The target is a peptidase S1 from Cyanobacteriota, or possibly one domain of it. Its site spans several strands and their neighboring loops, mixing hydrophobic side chains, charged groups and exposed backbone.

Target sequence: MAAYFPAHAQTPSPSPSPSSSSSPNASPSASPLTIFENVTLDPGFTPDPTTVRGISGGSLTAGDIAGRAETATGPCNGFVDEQPDHTIVLNEFFNYLSLQVQSPEDTTLVIRGPGGTWCNDDYADQNPGIAGQWLSGTYQIWIGSYEPETYHPYVIRISETR

Starting binder, a 94-residue minibinder: GEAEKEFEEMVKKMSPIHRKMALKLRDFLKEKKRNSNLSEGQLMREGKNFMKNYVQENPEAGRGLSEDEAYALYFALFDDDDDEYVKFFFRPAQ

The predicted pose of the binder on its target:
Amino acid sequence: MAAYFPAHAQTPSPSPSPSSSSSPNASPSASPLTIFENVTLDPGFTPDPTTVRGISGGSLTAGDIAGRAETATGPCNGFVDEQPDHTIVLNEFFNYLSLQVQSPEDTTLVIRGPGGTWCNDDYADQNPGIAGQWLSGTYQIWIGSYEPETYHPYVIRISETR
Amino acid sequence: GEAEKEFEEMVKKMSPIHRKMALKLRDFLKEKKRNSNLSEGQLMREGKNFMKNYVQENPEAGRGLSEDEAYALYFALFDDDDDEYVKFFFRPAQ
């Protein structure tokens, strides 16, 4: 069995996180969460993984949003909203970045950005995801459900760690 | 009912920014239920779109959430029948 499931997605590069001017005496607390938030990432971002949350689904087919039925990273299955669920800005090239979606239900993934469109619905043990090298730029992310107008919560985990 | 009382207790503990969003979402969904014959899926779509639009117009509302605050927003969107989703993704580990 293959030990590695690379996405063939062209990898993006990150943006710098806004510098925290925080002093070393900042104490840890419960990590703040996001919903439908956009993120900007640089190599070495913290926390790793960075997570964002949303709700999958919509009334449009993923194929219509992607403009095609499949990509090098997988088929464009499922149903999404017209507007992306997240925008991710990478200010620099990432030699490795993984983006994985976790949900109590099966979900699907469409990404549009520098170098094209990438779809996936079964990356690692049935969570959709795309991993590999990422060019710098702006990526739009849609998380789909397999049935129209069916909605599931999800967490996207974005990591530089293999 | 019991769900509404539970939601009201959650909202009391939220920051003002997140409380405002949660209350507006709840009111929006109640109005949609009363004023239309939307299916459950269509109502969920309206709620999702409301939240995405609200966060687009008020970006601070979509960040800085505690796990309890994220749970309250999810609770407003989903029926109590989906409690396993809520427990799994938005509540602190026990």

Every structure and binding effect described here is computed, not measured. Each mutant is built on the best design so far, the current lead, and compared with it. Residues belong to the binder unless labeled as the target's.

The first mutant combines M44L and F88Y. M44, in helix 3, rests against target Y151, while F88, in helix 5, has no lasting contact. We'd expect this mutant to bind more strongly than the starting design, so both swaps stay. L44 still meets target Y151 and Y88 finds no steady partner, leaving the gain unexplained by the contacts.

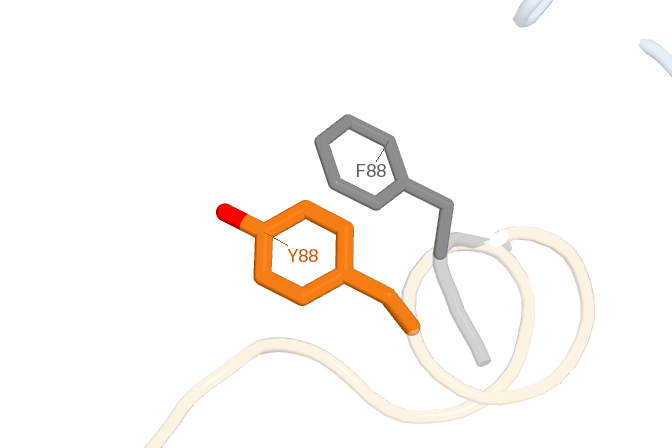
F88Y, with the old side chain gray and the new one orange; target residues, blue in close-ups, are too distant to draw here. Here and below, any dashes link polar atoms that lie close in one sampled model; the description keeps to bonds found in a majority of the models.

Next come F78Y, R91F and P92L. Loop residue F78 lies against target I55 and Y151; R91 and P92, in helix 5, have no steady partners. The short version: likely better binding, and all three carry forward. Y78 hydrogen-bonds to the backbone of target Y151 and touches target P153, while L92 reaches target P104. In helix 4, Y74 gains target I35 and I55, plus a hydrogen bond to the backbone of target G54. The added hydroxyl and nonpolar surface may both help, though no swap is isolated.

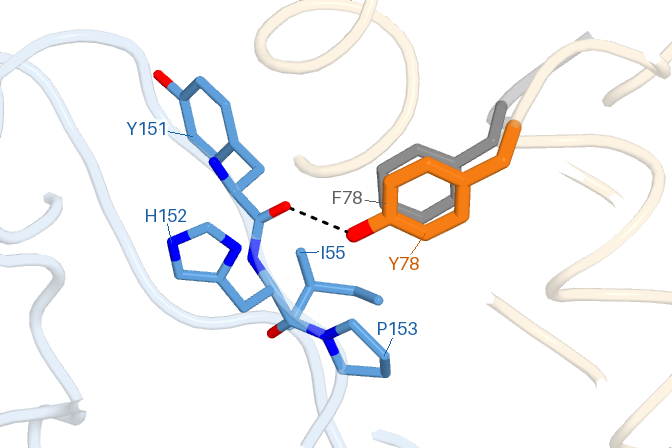
F78Y beside target I55, Y151, H152 and P153.

M51Y, A70L and F89W enlarge three side chains. M51 (helix 3) touches target I35 and F36, A70 (helix 4) grazes target L33, and F89 (helix 5) covers target P104, P153, Y154 and V155. These swaps leave the predicted hold much looser, and are dropped. Y51 adds hydrogen bonds and L70 adds packing, but W89 keeps only target P153, and G62 loses its backbone bond to target I35. The extra bulk may disturb a close fit.

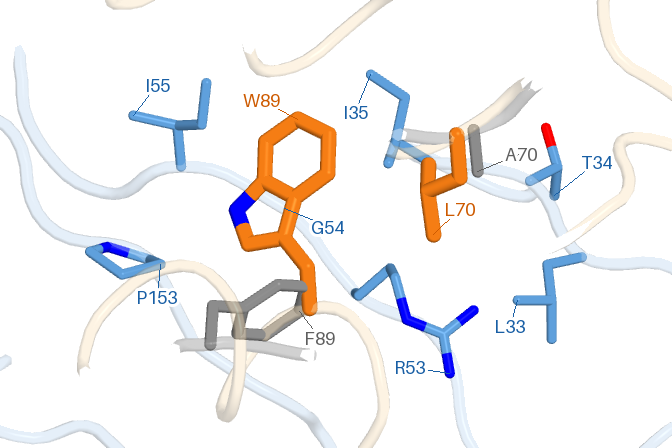
F89W and A70L near target L33, I35, R53 and P153.

Y74L replaces the tyrosine that sits against target I35, I55 and P153 and bonds to target G54. If the binder takes this swap, its engagement will likely be severely impaired, so Y74 stays. Leucine makes no steady contact, the binder shifts, and R63 parts from target E37. Leucine presumably lacks the reach needed here, and it has no hydroxyl to offer the backbone.

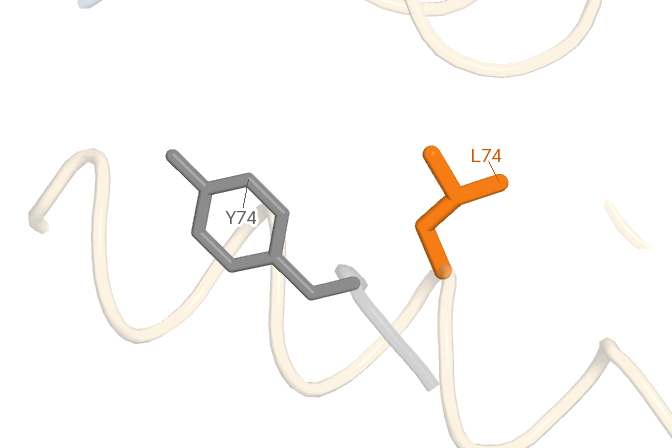
Y74L, with no target residue near enough to draw.

R45H, R63N and L77V come together. R45 (helix 3) forms a salt bridge with target E149 and leans on target Y151, loop residue R63 pairs with target E37, and L77 (helix 4) touches target I55. We'd expect far weaker binding than the current lead's, and the mutant is set aside. It cannot be placed reliably on the target. Losing two arginines that face acidic partners is a plausible cause, though the shorter valine could contribute.

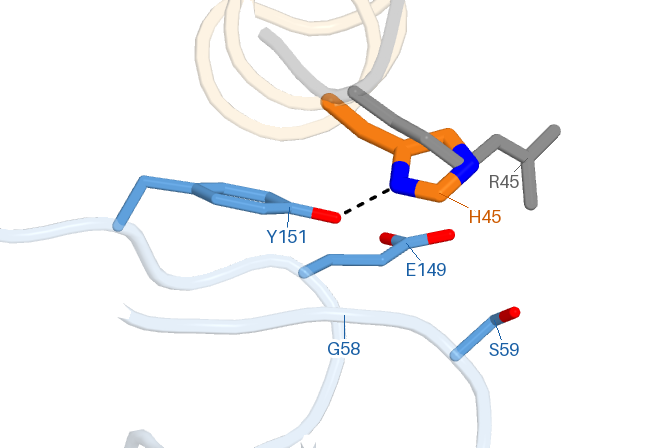
R45H beside target G58, S59, E149 and Y151.

R45D, R63E and S66F turn the same salt-bridging arginines acidic and enlarge a loop serine that brushes target L33. In short, binding is likely much worse, and the lead is unchanged. No dependable bound arrangement emerges. Carboxylates facing target E149 and E37 would probably replace attraction with repulsion.

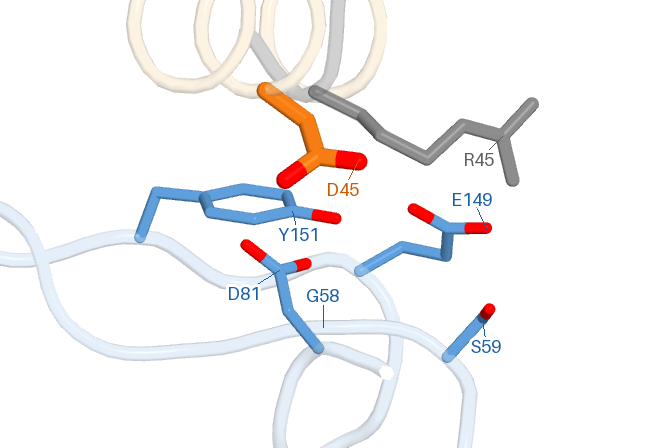
R45D near target S59, D81, E149 and Y151.

R45G, K48G and Y74F remove the partner of target E149, the Y74 hydroxyl and a helix 3 lysine. That lysine, K48, lies against target F36, I55 and Y151, forms salt bridges with target D81 and D85, and bonds to the backbone of target I55 and G57. The swaps leave the modelled hold far looser, and none is kept. The binder's placement becomes uncertain, perhaps because polar links vanish while two glycines destabilize the helix.

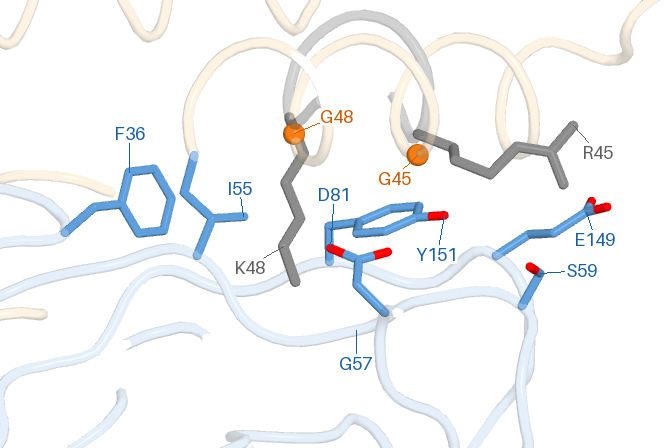
K48G and R45G near target F36, I55, D81, E149 and Y151.

G64A adds a methyl group to a loop glycine whose backbone hydrogen-bonds to that of target L33. With this swap, engagement will likely be greatly impaired, so glycine remains. There is no trustworthy complex to inspect. Glycine can adopt backbone angles that alanine disfavors, and the loop may need them, or may simply have no room for a side chain.

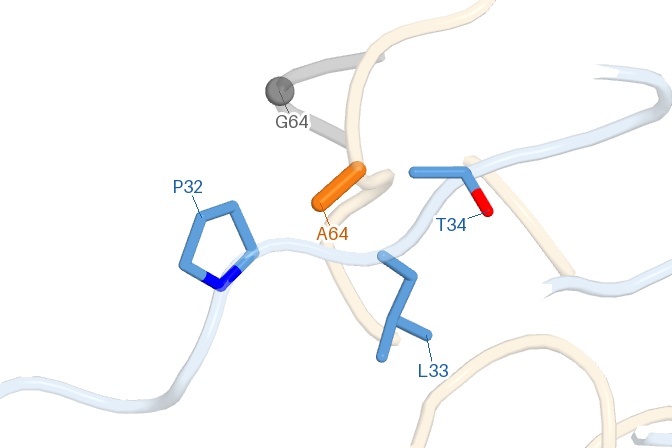
G64A beside target P32, L33 and T34.

K48Y and L92N replace the lysine paired with target D81 and D85 and the leucine on target P104. We'd expect much weaker binding, so the current lead stands. The binder shifts: Y48 lies against target F36, G54 and I55 without the lysine's salt bridges or hydrogen bonds, and N92 has no steady partner. Aromatic packing seems a poor substitute for that charged network, although L92N may share the blame.

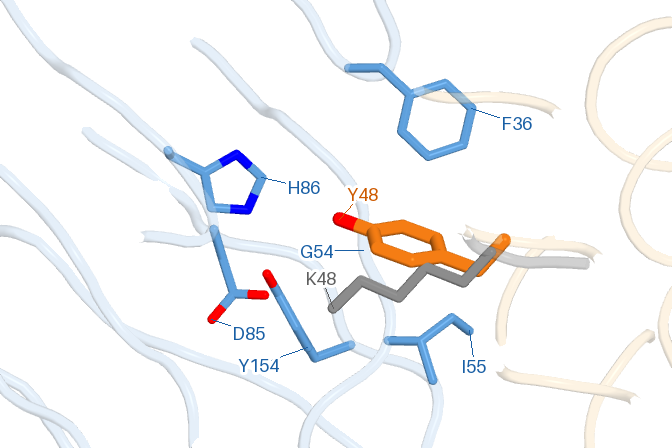
K48Y near target F36, G54, I55 and D85.

E67F puts a ring in helix 4, where glutamate only skims target L33. The short version: likely worse binding, and the swap is dropped. F67 makes no more of that contact. Elsewhere some packing is gained, but K48, M51 and L65 lose contact with target F36, I35 and T34, respectively. The local contacts offer no clear explanation.

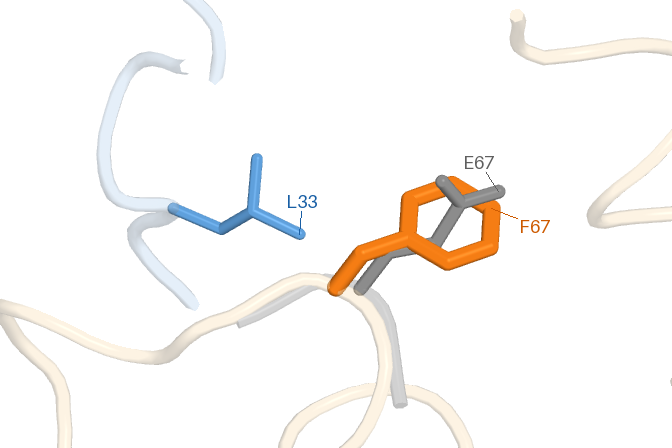
E67F beside target L33.

M51E, R63H and L65P all face one stretch of the target. M51 touches target I35 and F36, R63 pairs with target E37, and loop residue L65 lies along target L33 to I35, bonding backbone to backbone with the first of these. The swaps leave the predicted hold far looser and are discarded. No clear binding position is found. Proline lacks a backbone NH to donate, and glutamate suits hydrophobic neighbors poorly; either could matter, as could the missing arginine.

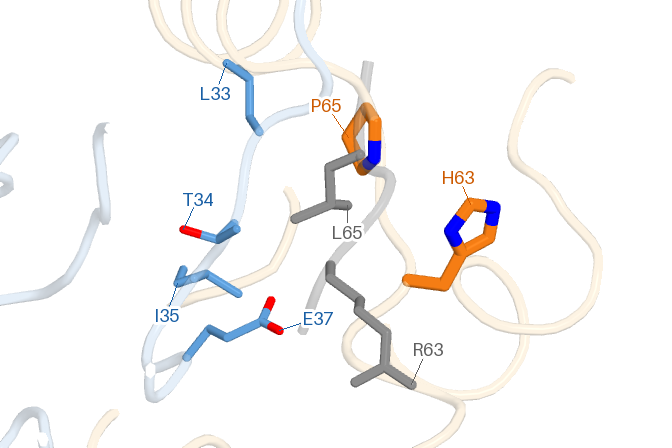
L65P and R63H beside target L33, T34, I35 and E37.

E60K reverses the charge of a loop residue with no steady target contact. If the binder takes this swap, engagement will likely be enhanced, and the mutant becomes the current lead. K60 has no steady partner either, although Y78 gains target I55, F90 gains target R53, and L65 loses target T34. No direct contact explains the result, but a more positive binder may suit the site's acidic residues at a distance.

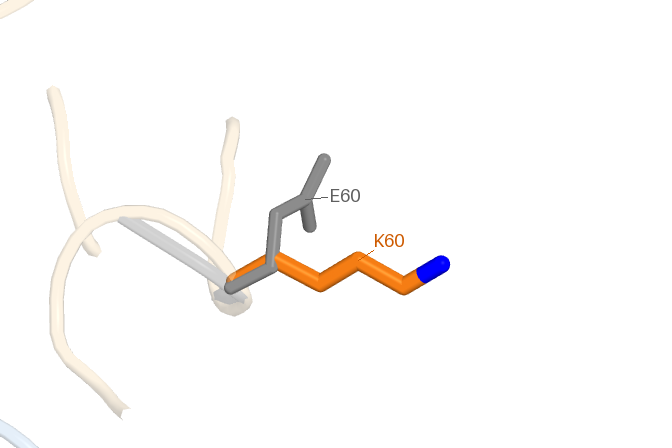
E60K, with no target residue near enough to draw.

K52H, G62V and Y74L follow. K52 (helix 3) forms salt bridges with target D81 and D85 and also contacts target F36 and Q83. Loop residue G62 bonds to the backbone of target I35, and Y74 now also touches target R53. We'd expect weaker binding than the current lead's, so none stays. H52 bonds to target Q83 but forms no salt bridges, V62 bonds to target T34 instead, and L74 merely grazes target I55. Losing the charge and the tyrosine probably outweighs the replacement contacts.

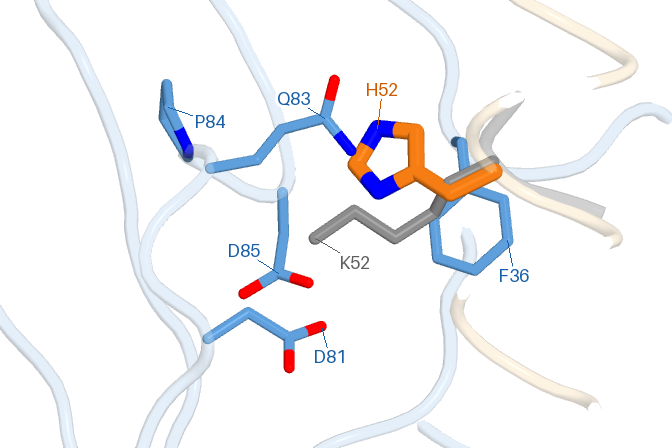
K52H beside target F36, D81, Q83, P84 and D85.

V55L lengthens a helix 3 valine that rests on target F36. In brief, binding is likely much worse, and valine is retained. L55 still touches that ring, and N53 gains a bond to target Q83, but Y78 loses target I55 and P153, and Y74 loses target R53. The larger residue may act as a wedge, nudging the tyrosines out of place.

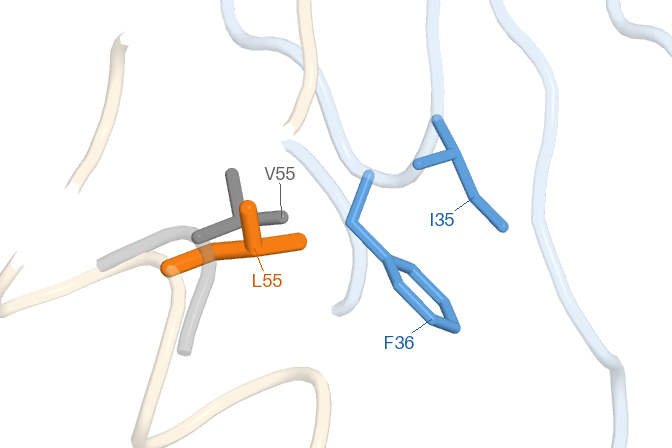
V55L beside target I35 and F36.

L65A, S66A and L92F trim the leucine on target L33 and I35, trim the serine skimming target L33, and enlarge the leucine on target P104. They leave the computed hold much looser, and the lead stands. The complex is too uncertain to read contacts from. Lost hydrophobic cover at position 65 or crowding at 92 could be responsible.

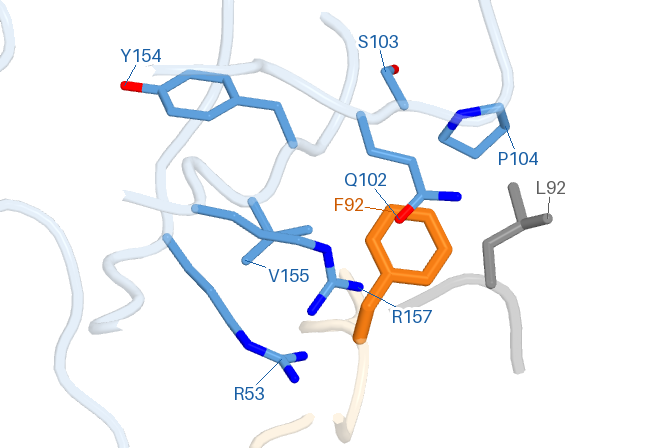
L92F near target R53, P104, V155 and R157.

L44I, Y88F and F89E alter the leucine on target Y151, the tyrosine now touching target P104, and the ring spanning target R53, P104 and P153 to V155. With these swaps, engagement will likely be impaired, so they are not adopted. I44 keeps its partner, but F88 and E89 have none, and Y74 loses its bond to target G54. Placing a charge over a mostly nonpolar patch is a likely cost, though it is not tested alone.

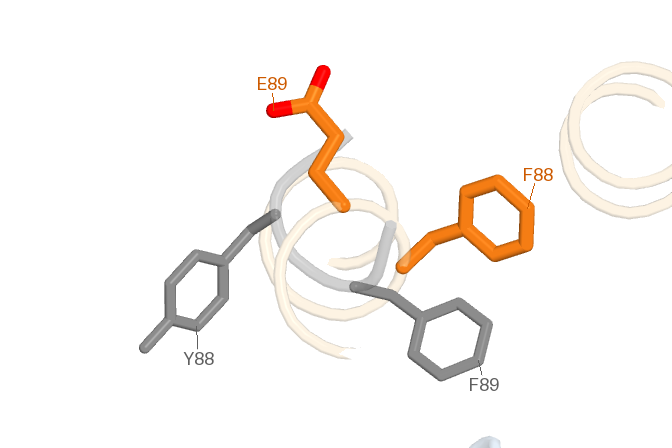
F89E and Y88F, with no target residue near enough to draw.

G62S and Y74H change the glycine bonded to target I35 and the tyrosine bonded to target G54. We'd expect far weaker binding than the current lead's, and neither is kept. S62 preserves the backbone bond and touches target E37, whereas H74 has no lasting contact and Y78 loses target I55 and P153. As with leucine, the shorter side chain at 74 seems unable to span the gap.

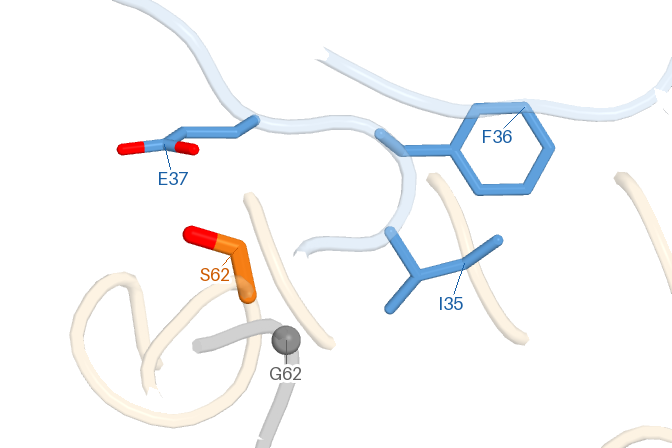
G62S beside target I35, F36 and E37.

The best design overall carries M44L, E60K, F78Y, F88Y, R91F and P92L, and is predicted to bind far better than the starting binder.

Its sequence: GEAEKEFEEMVKKMSPIHRKMALKLRDFLKEKKRNSNLSEGQLLREGKNFMKNYVQENPKAGRGLSEDEAYALYFALYDDDDDEYVKYFFFLAQ

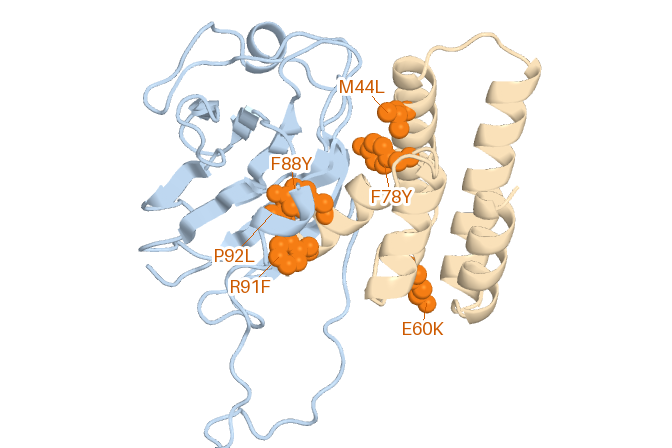
The final complex, with the target pale blue, the binder pale orange and side chains that differ from the start as orange spheres.

The predictions favor positive side chains facing this target's acidic ones: K48 and K52 at target D81 and D85, R45 at target E149, and R63 at target E37. Lysine is also preferred to glutamate at position 60, despite making no steady contact.

They favor tyrosines at 74 and 78, whose rings cover target I55 and P153 while their hydroxyls reach exposed backbone. Hydrophobic residues complete the interface: L44 on target Y151, M51 and a compact V55 on target F36, and F89 and L92 around target P104. The loop holding G62, G64 and L65 pairs with the backbone of target L33 and I35.

The clearest things to avoid, each predicted from a single swap, are shortening Y74, enlarging V55, giving G64 a side chain and, less severely, putting phenylalanine at 67. Combined swaps also argue against removing or reversing the interface's positive charges, or replacing L65 or F89.